# A nanobody against a PaaI family thioesterase

The nanobody in this study covers a patch of β-strands and adjoining loops on a PaaI family thioesterase from Corallococcus. The patch combines exposed aliphatic side chains with charged residues and loop backbone available for hydrogen bonding.

Target sequence: MTRALTVRSYVDQWLSGEASPPPVVELIGIRLIGYTEGEGKAALPAGKRHHNAMGTVHGGVLCDLADVAIGGAVVSTLNEGESFTTLGLQIEYYHGVVESLLTATAKVVKRGSSVVFCSCRIEDAEGNHVAQMNSTCLIRKPRS

Starting nanobody: EVQLVESGGGLVQAGGSLRLSCVASGITGGLDDVAWYRQPPGNERDWVATILVDWLVYADSVKGRFTVSRDNAKNTLYLQMNSLEPEDTATYYCWDKDRKIWGQGTLVTVSS

The predicted pose of the binder on its target:
């Protein structure tokens, strides 16, 4: 019987290719690029399969892309055995996208003992600011 | 001074192939987030392909026909274009996203 992976261990194995991506990430086509202290980066080659009825990338897809990057940023701040869950998120959309490589860069704005505040910027392949997310996450401590 | 210079454009018949190069000068640290774009006559630039670290990513319209690659020892980005169609006619540009630098472009014309 294999022990369940910690959140950080799973993300590291996902990045190395040892573990499969989460099913929703595979479904949409998002890739977690990596994380460093306080930052996470994800990308999506967005195109027709991601379109809303008006022919631009669906806002829900952009939201998921930003949330994956935020997950990377939060993971970078976790102590051993900690996990997290999203409490809330808010996204603003500035620019429609038809087809581009979208890049989400997330930063931890503040980490308290139990709560993490993050922001995330989505850019298109030229570097234009497509969307901005703020998110609040709850840190779950391991049981003593 | 950092510069990007594209080459390899020209006139080619539909179904043909062409290989573009983009040589970067004046850089250190290699080419990590670099892309090919194209601008058809009278239109805006369209994304073609990106190398993001070790990930090779393509626009749907060129997937399976174009291959992007790089040689960091030569600071050069390549675009191999196969099965060319008249719709591929454009000026092709390389873009270094981190340094925010465009090349000057090389014209590709695909005749029917």

Residues are numbered sequentially along each chain, without an antibody numbering scheme. All structures and outcomes here come from a model's predictions, and none is measured in an assay.

On the target, Ile33, Ala43, Pro45 and Leu101 form a nonpolar strand surface, with Arg31 beside it. The nanobody's CDR2 lies across this area. Its CDR3 and framework meet the target's Glu123 and the loop carrying Ala125 and Glu126, while the framework also reaches the target's Glu99. Each mutant is made from the running best and compared with it, beginning with the starting design.

## G29S

Predicted affinity is lower with G29S, a swap in CDR1. The nanobody's Gly29 has no stable contact with the target, and the model cannot place the serine mutant reliably, so contacts do not explain the loss. The loop may need a backbone shape that glycine adopts more easily.

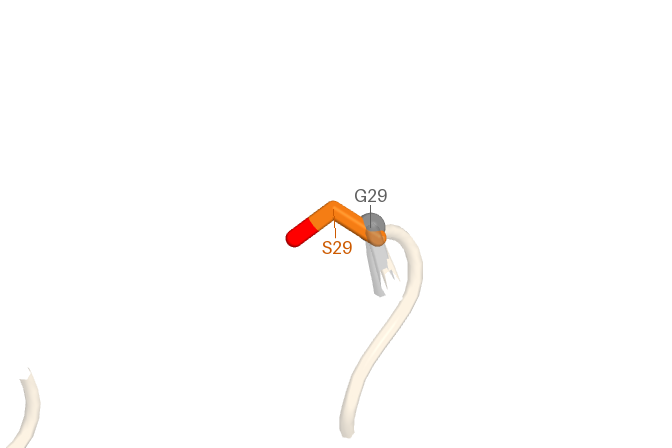
G29S, with no target residue near enough to draw; close-ups show the old side chain in gray, the new one in orange and target residues in blue. Dashes in these pictures mark polar contacts in a single prediction; only those that persist from model to model count as bonds in the text.

## D54N

With D54N in CDR2, computed binding goes down. The nanobody's Asp54 forms a salt bridge with the target's Arg31, whereas the mutant has no dependable docked position. Asparagine keeps the size of aspartate but lacks its charge, which suggests that the charge helps hold the starting design in place.

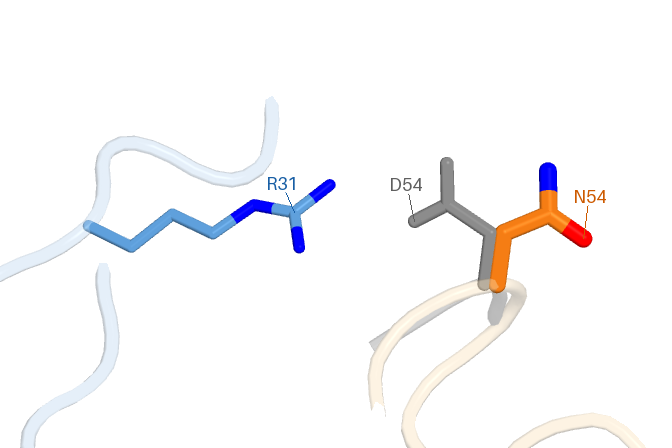
D54N laid onto the earlier design's pose, with the target's Arg31.

## L52I

The L52I mutant is inferior by the score. Leu52, in CDR2, rests against the target's Ile33, and with isoleucine the modelled complex becomes uncertain. The two side chains are equally large and similarly nonpolar, but isoleucine branches closer to the backbone, so shape is the likely issue.

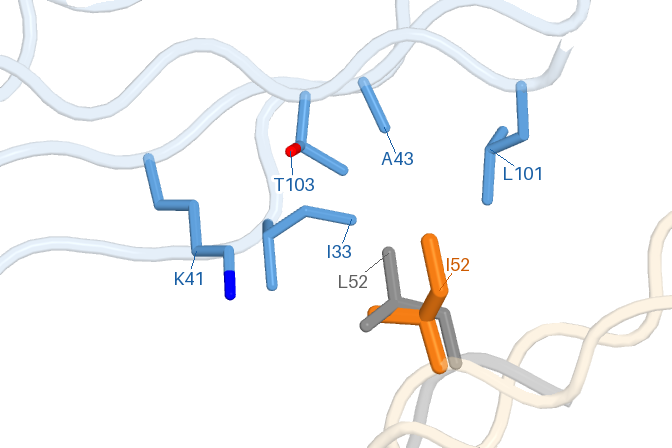
L52I among the target's Ile33, Lys41, Ala43, Leu101 and Thr103.

## L52V

L52V makes the nanobody far less likely to bind, by the model, and no trustworthy arrangement of the complex emerges. Valine branches early, as isoleucine does, and is also shorter than leucine. It may fall short of the target's Ile33.

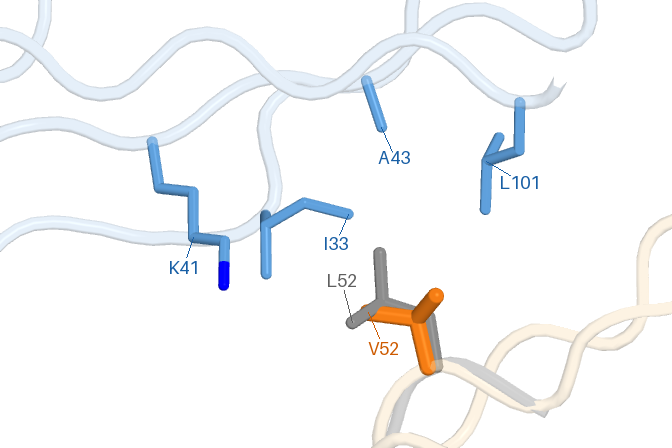
L52V superimposed on the earlier design's pose, with the target's Ile33, Lys41, Ala43 and Leu101.

## L52Q

Predicted binding is greatly reduced by L52Q, and the docking is again uncertain. Glutamine has enough length, but it offers a polar amide where leucine presents hydrocarbon to the target's Ile33. Burying that amide without a hydrogen-bond partner would probably be costly.

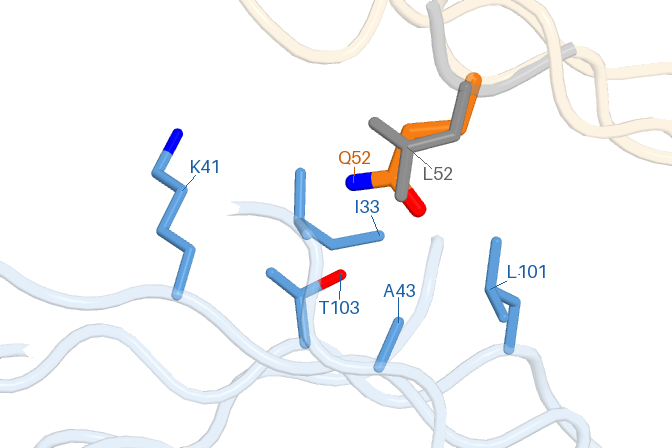
L52Q with the target's Ile33, Lys41, Ala43, Leu101 and Thr103.

## V53I

For V53I, also in CDR2, predicted affinity is much lower. The nanobody's Val53 makes no persistent contact with the target and the mutant cannot be positioned with confidence, leaving the result unexplained by contacts. One possibility is that the extra carbon disturbs the loop between Leu52 and Asp54, both of which touch the target.

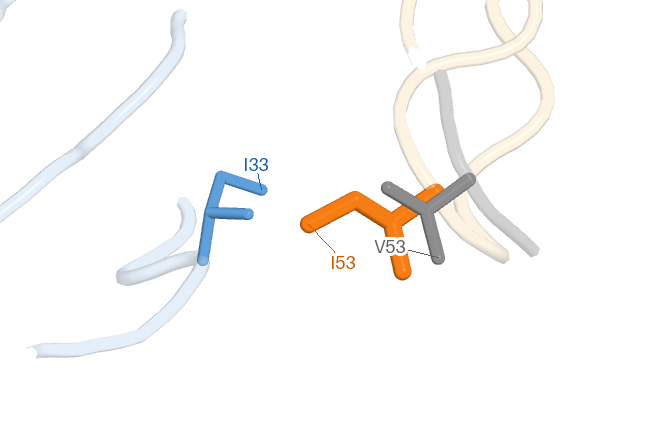
V53I near the target's Ile33.

## D54Q

Under D54Q, predicted binding is reduced. The nanobody gives up the carboxylate that pairs with the target's Arg31, and the model finds no convincing complex. Neutral amides of two lengths now share this outcome, consistent with a role for the negative charge in the starting design.

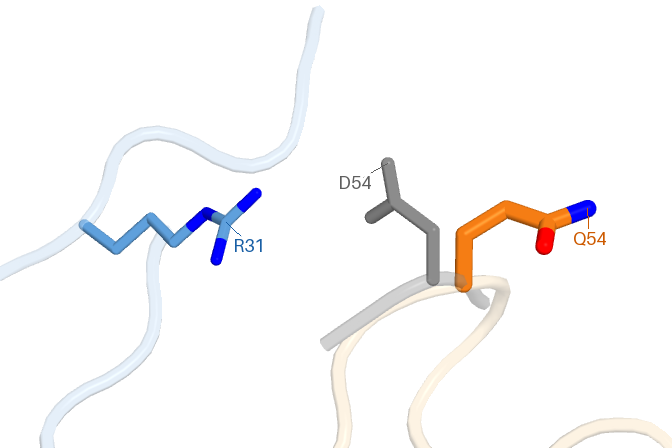
D54Q beside the target's Arg31.

## L52P

Computed binding goes down sharply with L52P, and the mutant's placement is unreliable. Proline lacks leucine's reach toward the target's Ile33, and its ring constrains the backbone and removes an amide hydrogen. Taken together, the swaps at this position suggest a need for leucine's particular length, branching and nonpolar character.

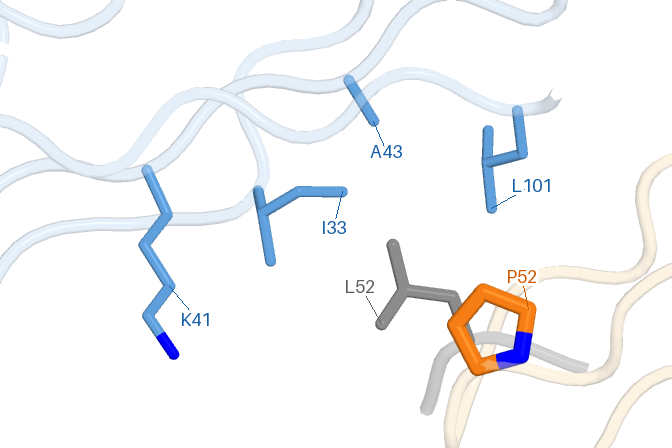
L52P with the target's Ile33, Lys41, Ala43 and Leu101.

## W55D

The CDR2 swap W55D is far inferior by the score. The nanobody's Trp55 spreads over the target's Arg31, Ile33, Ala43 and Pro45, while the aspartate mutant settles into no clear binding mode. Aspartate could in principle pair with the arginine, but losing a broad ring and bringing charge to a largely nonpolar surface probably outweighs that prospect.

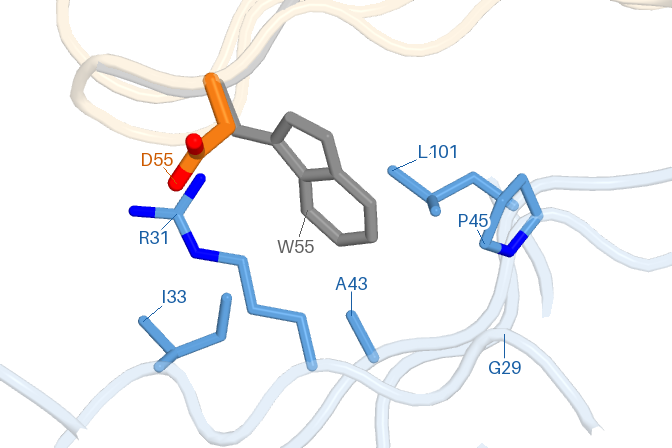
W55D laid onto the earlier design's pose, with the target's Gly29, Arg31, Ile33, Ala43, Pro45 and Leu101.

## K97S

With K97S in CDR3, the nanobody is much less likely to bind, by the model. Its Lys97 forms a salt bridge with the target's Glu123, and the serine mutant yields only a doubtful complex. Serine is short and neutral, so the loss plausibly reflects the missing reach and positive charge on this acidic side of the site.

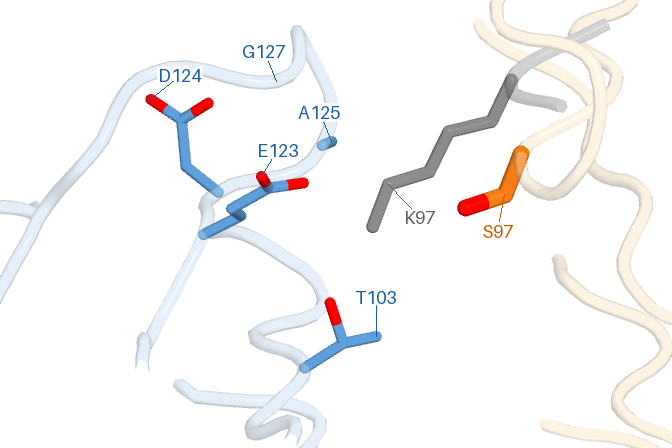
K97S with the target's Thr103, Glu123, Asp124, Ala125 and Gly127.

## A59S

A59S leaves predicted affinity far lower. Ala59, at the end of CDR2, sits against the target's Glu99, and the model is unsure where the mutant docks. The added hydroxyl may be crowded or poorly solvated there, although this one contact hardly accounts for so large an effect.

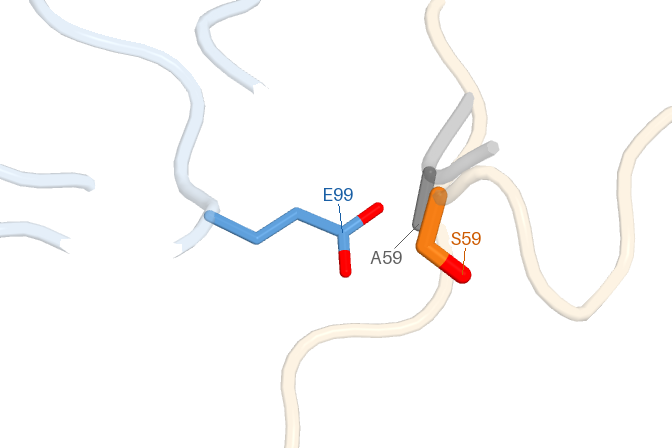
A59S next to the target's Glu99.

## T50I

When T50I is introduced at the start of CDR2, computed binding goes down steeply. The nanobody's Thr50 touches the target's Leu101, whereas the mutant has no well-defined placement. Isoleucine might seem a natural partner for leucine, but it is bulkier than threonine and lacks the hydroxyl, and either difference could spoil a close fit. The starting design remains the running best.

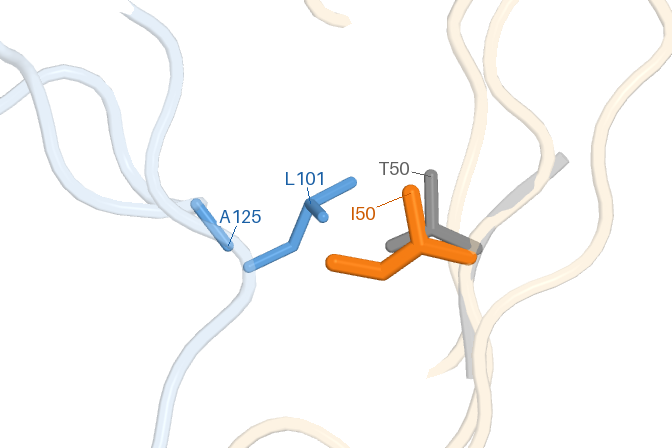
T50I superimposed on the earlier design's pose, with the target's Leu101 and Ala125.

## D98S

Predicted binding is improved by D98S in CDR3. Neither Asp98 nor Ser98 holds a lasting contact with the target, so the effect appears indirect. The nanobody's neighboring Lys97 gains a hydrogen bond to the backbone of the target's Asp124, while its framework Tyr37 loses one to the backbone of the target's Ala125.

Removing a negative charge may free the lysine, or ease repulsion from the target's acidic Glu123, Asp124 and Glu126. D98S is carried forward in the new running best.

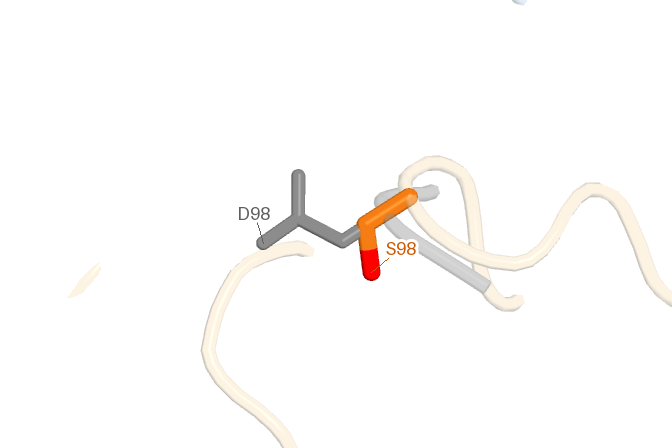
D98S, with no target residue close enough to be drawn.

## W55Y

Adding W55Y to the D98S design gives a much lower predicted affinity. In the running best, Trp55 touches the target's Arg31, Ile33, Ala43, Pro45 and Leu101, but with tyrosine the model reaches no reliable complex. Aromatic character alone seems insufficient. As with aspartate, the smaller side chain probably covers too little of this surface.

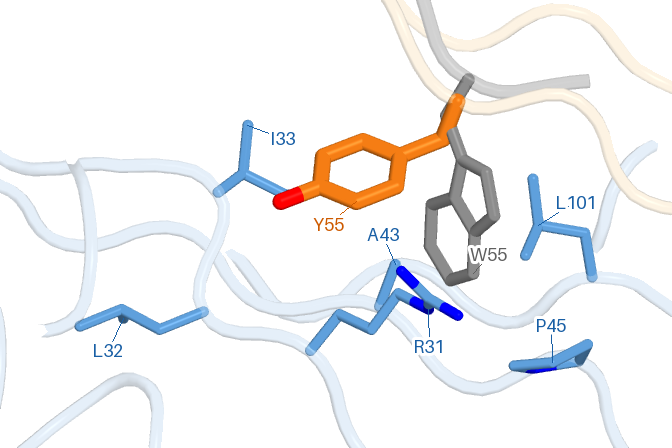
W55Y with the target's Arg31, Leu32, Ile33, Ala43, Pro45 and Leu101.

## V57F

Adding V57F in CDR2 to the D98S design gives a much higher predicted affinity. The nanobody's Val57 touches the target's Pro45 and Leu101. Phe57 keeps those contacts and extends to the target's Arg31 and Ala43, so its flat, nonpolar ring appears to fill space that valine leaves open.

Other contacts shift with it. The nanobody's Trp55 gives up the target's Ala43 and Pro45, and its Leu52 loses contact with the target's Leu101. Meanwhile the nanobody's Trp47 gains the target's Pro45, and its Lys97 gains the target's Gly127. V57F is carried forward.

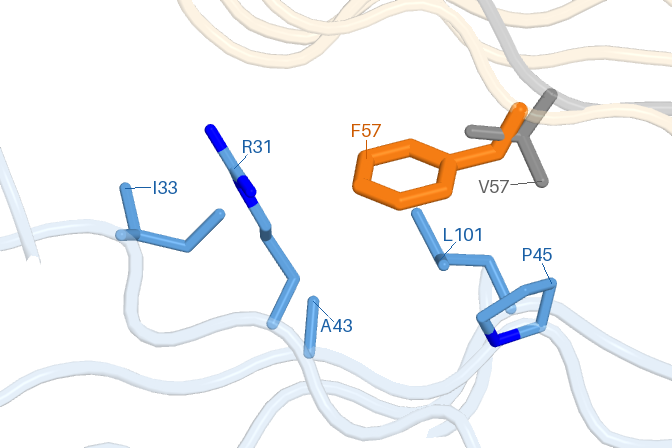
V57F among the target's Arg31, Ile33, Ala43, Pro45 and Leu101.

## The resulting design

The best design overall carries D98S and V57F. It is far superior to the start by the score, and its interface is modelled with confidence.

Final nanobody: EVQLVESGGGLVQAGGSLRLSCVASGITGGLDDVAWYRQPPGNERDWVATILVDWLFYADSVKGRFTVSRDNAKNTLYLQMNSLEPEDTATYYCWDKSRKIWGQGTLVTVSS

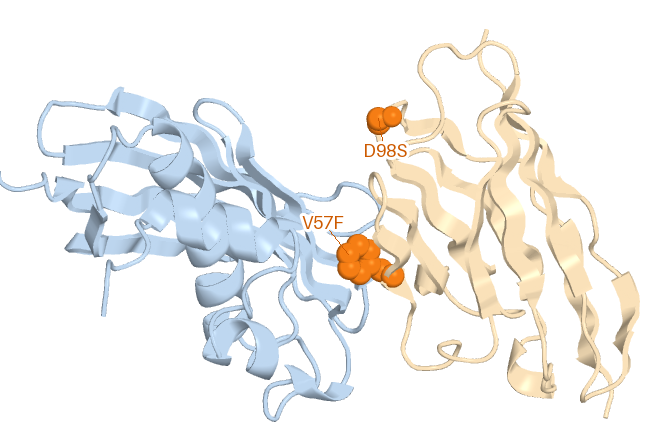
The whole final complex, with the target in pale blue, the nanobody in pale orange and the side chains that differ from the start as orange spheres.

## What this target wants from a binder

On the strand surface, the predictions favor closely fitted nonpolar side chains. The nanobody's Phe57 covers the target's Arg31, Ala43, Pro45 and Leu101, its Trp55 lies against Arg31 and Ile33, and its Leu52 meets Ile33. Small residues, Thr50 and Ala59, suit the nanobody's contacts with the target's Leu101 and Glu99.

On the acidic side, the model favors a long, positive Lys97 facing the target's Glu123, with neutral serine beside it at nanobody position 98. The nanobody's Tyr37 and Trp95 hydrogen-bond to the backbone of the nearby target loop, its Trp102 touches that loop's Glu126, and its Trp47 spans the target's Pro45, Leu101 and Ala125. These aromatic residues are never swapped, so their importance is inferred from contacts alone.

The predictions argue against replacing the nanobody's Leu52, shrinking Trp55, removing the charge of Lys97, or enlarging Gly29, Thr50, Val53 or Ala59. They also favor Asp54 over neutral amides in the starting design, although its salt bridge is not among the final contacts. Even conservative swaps can lower predicted affinity here, and added bulk helps only at position 57, where the target appears to have room for it.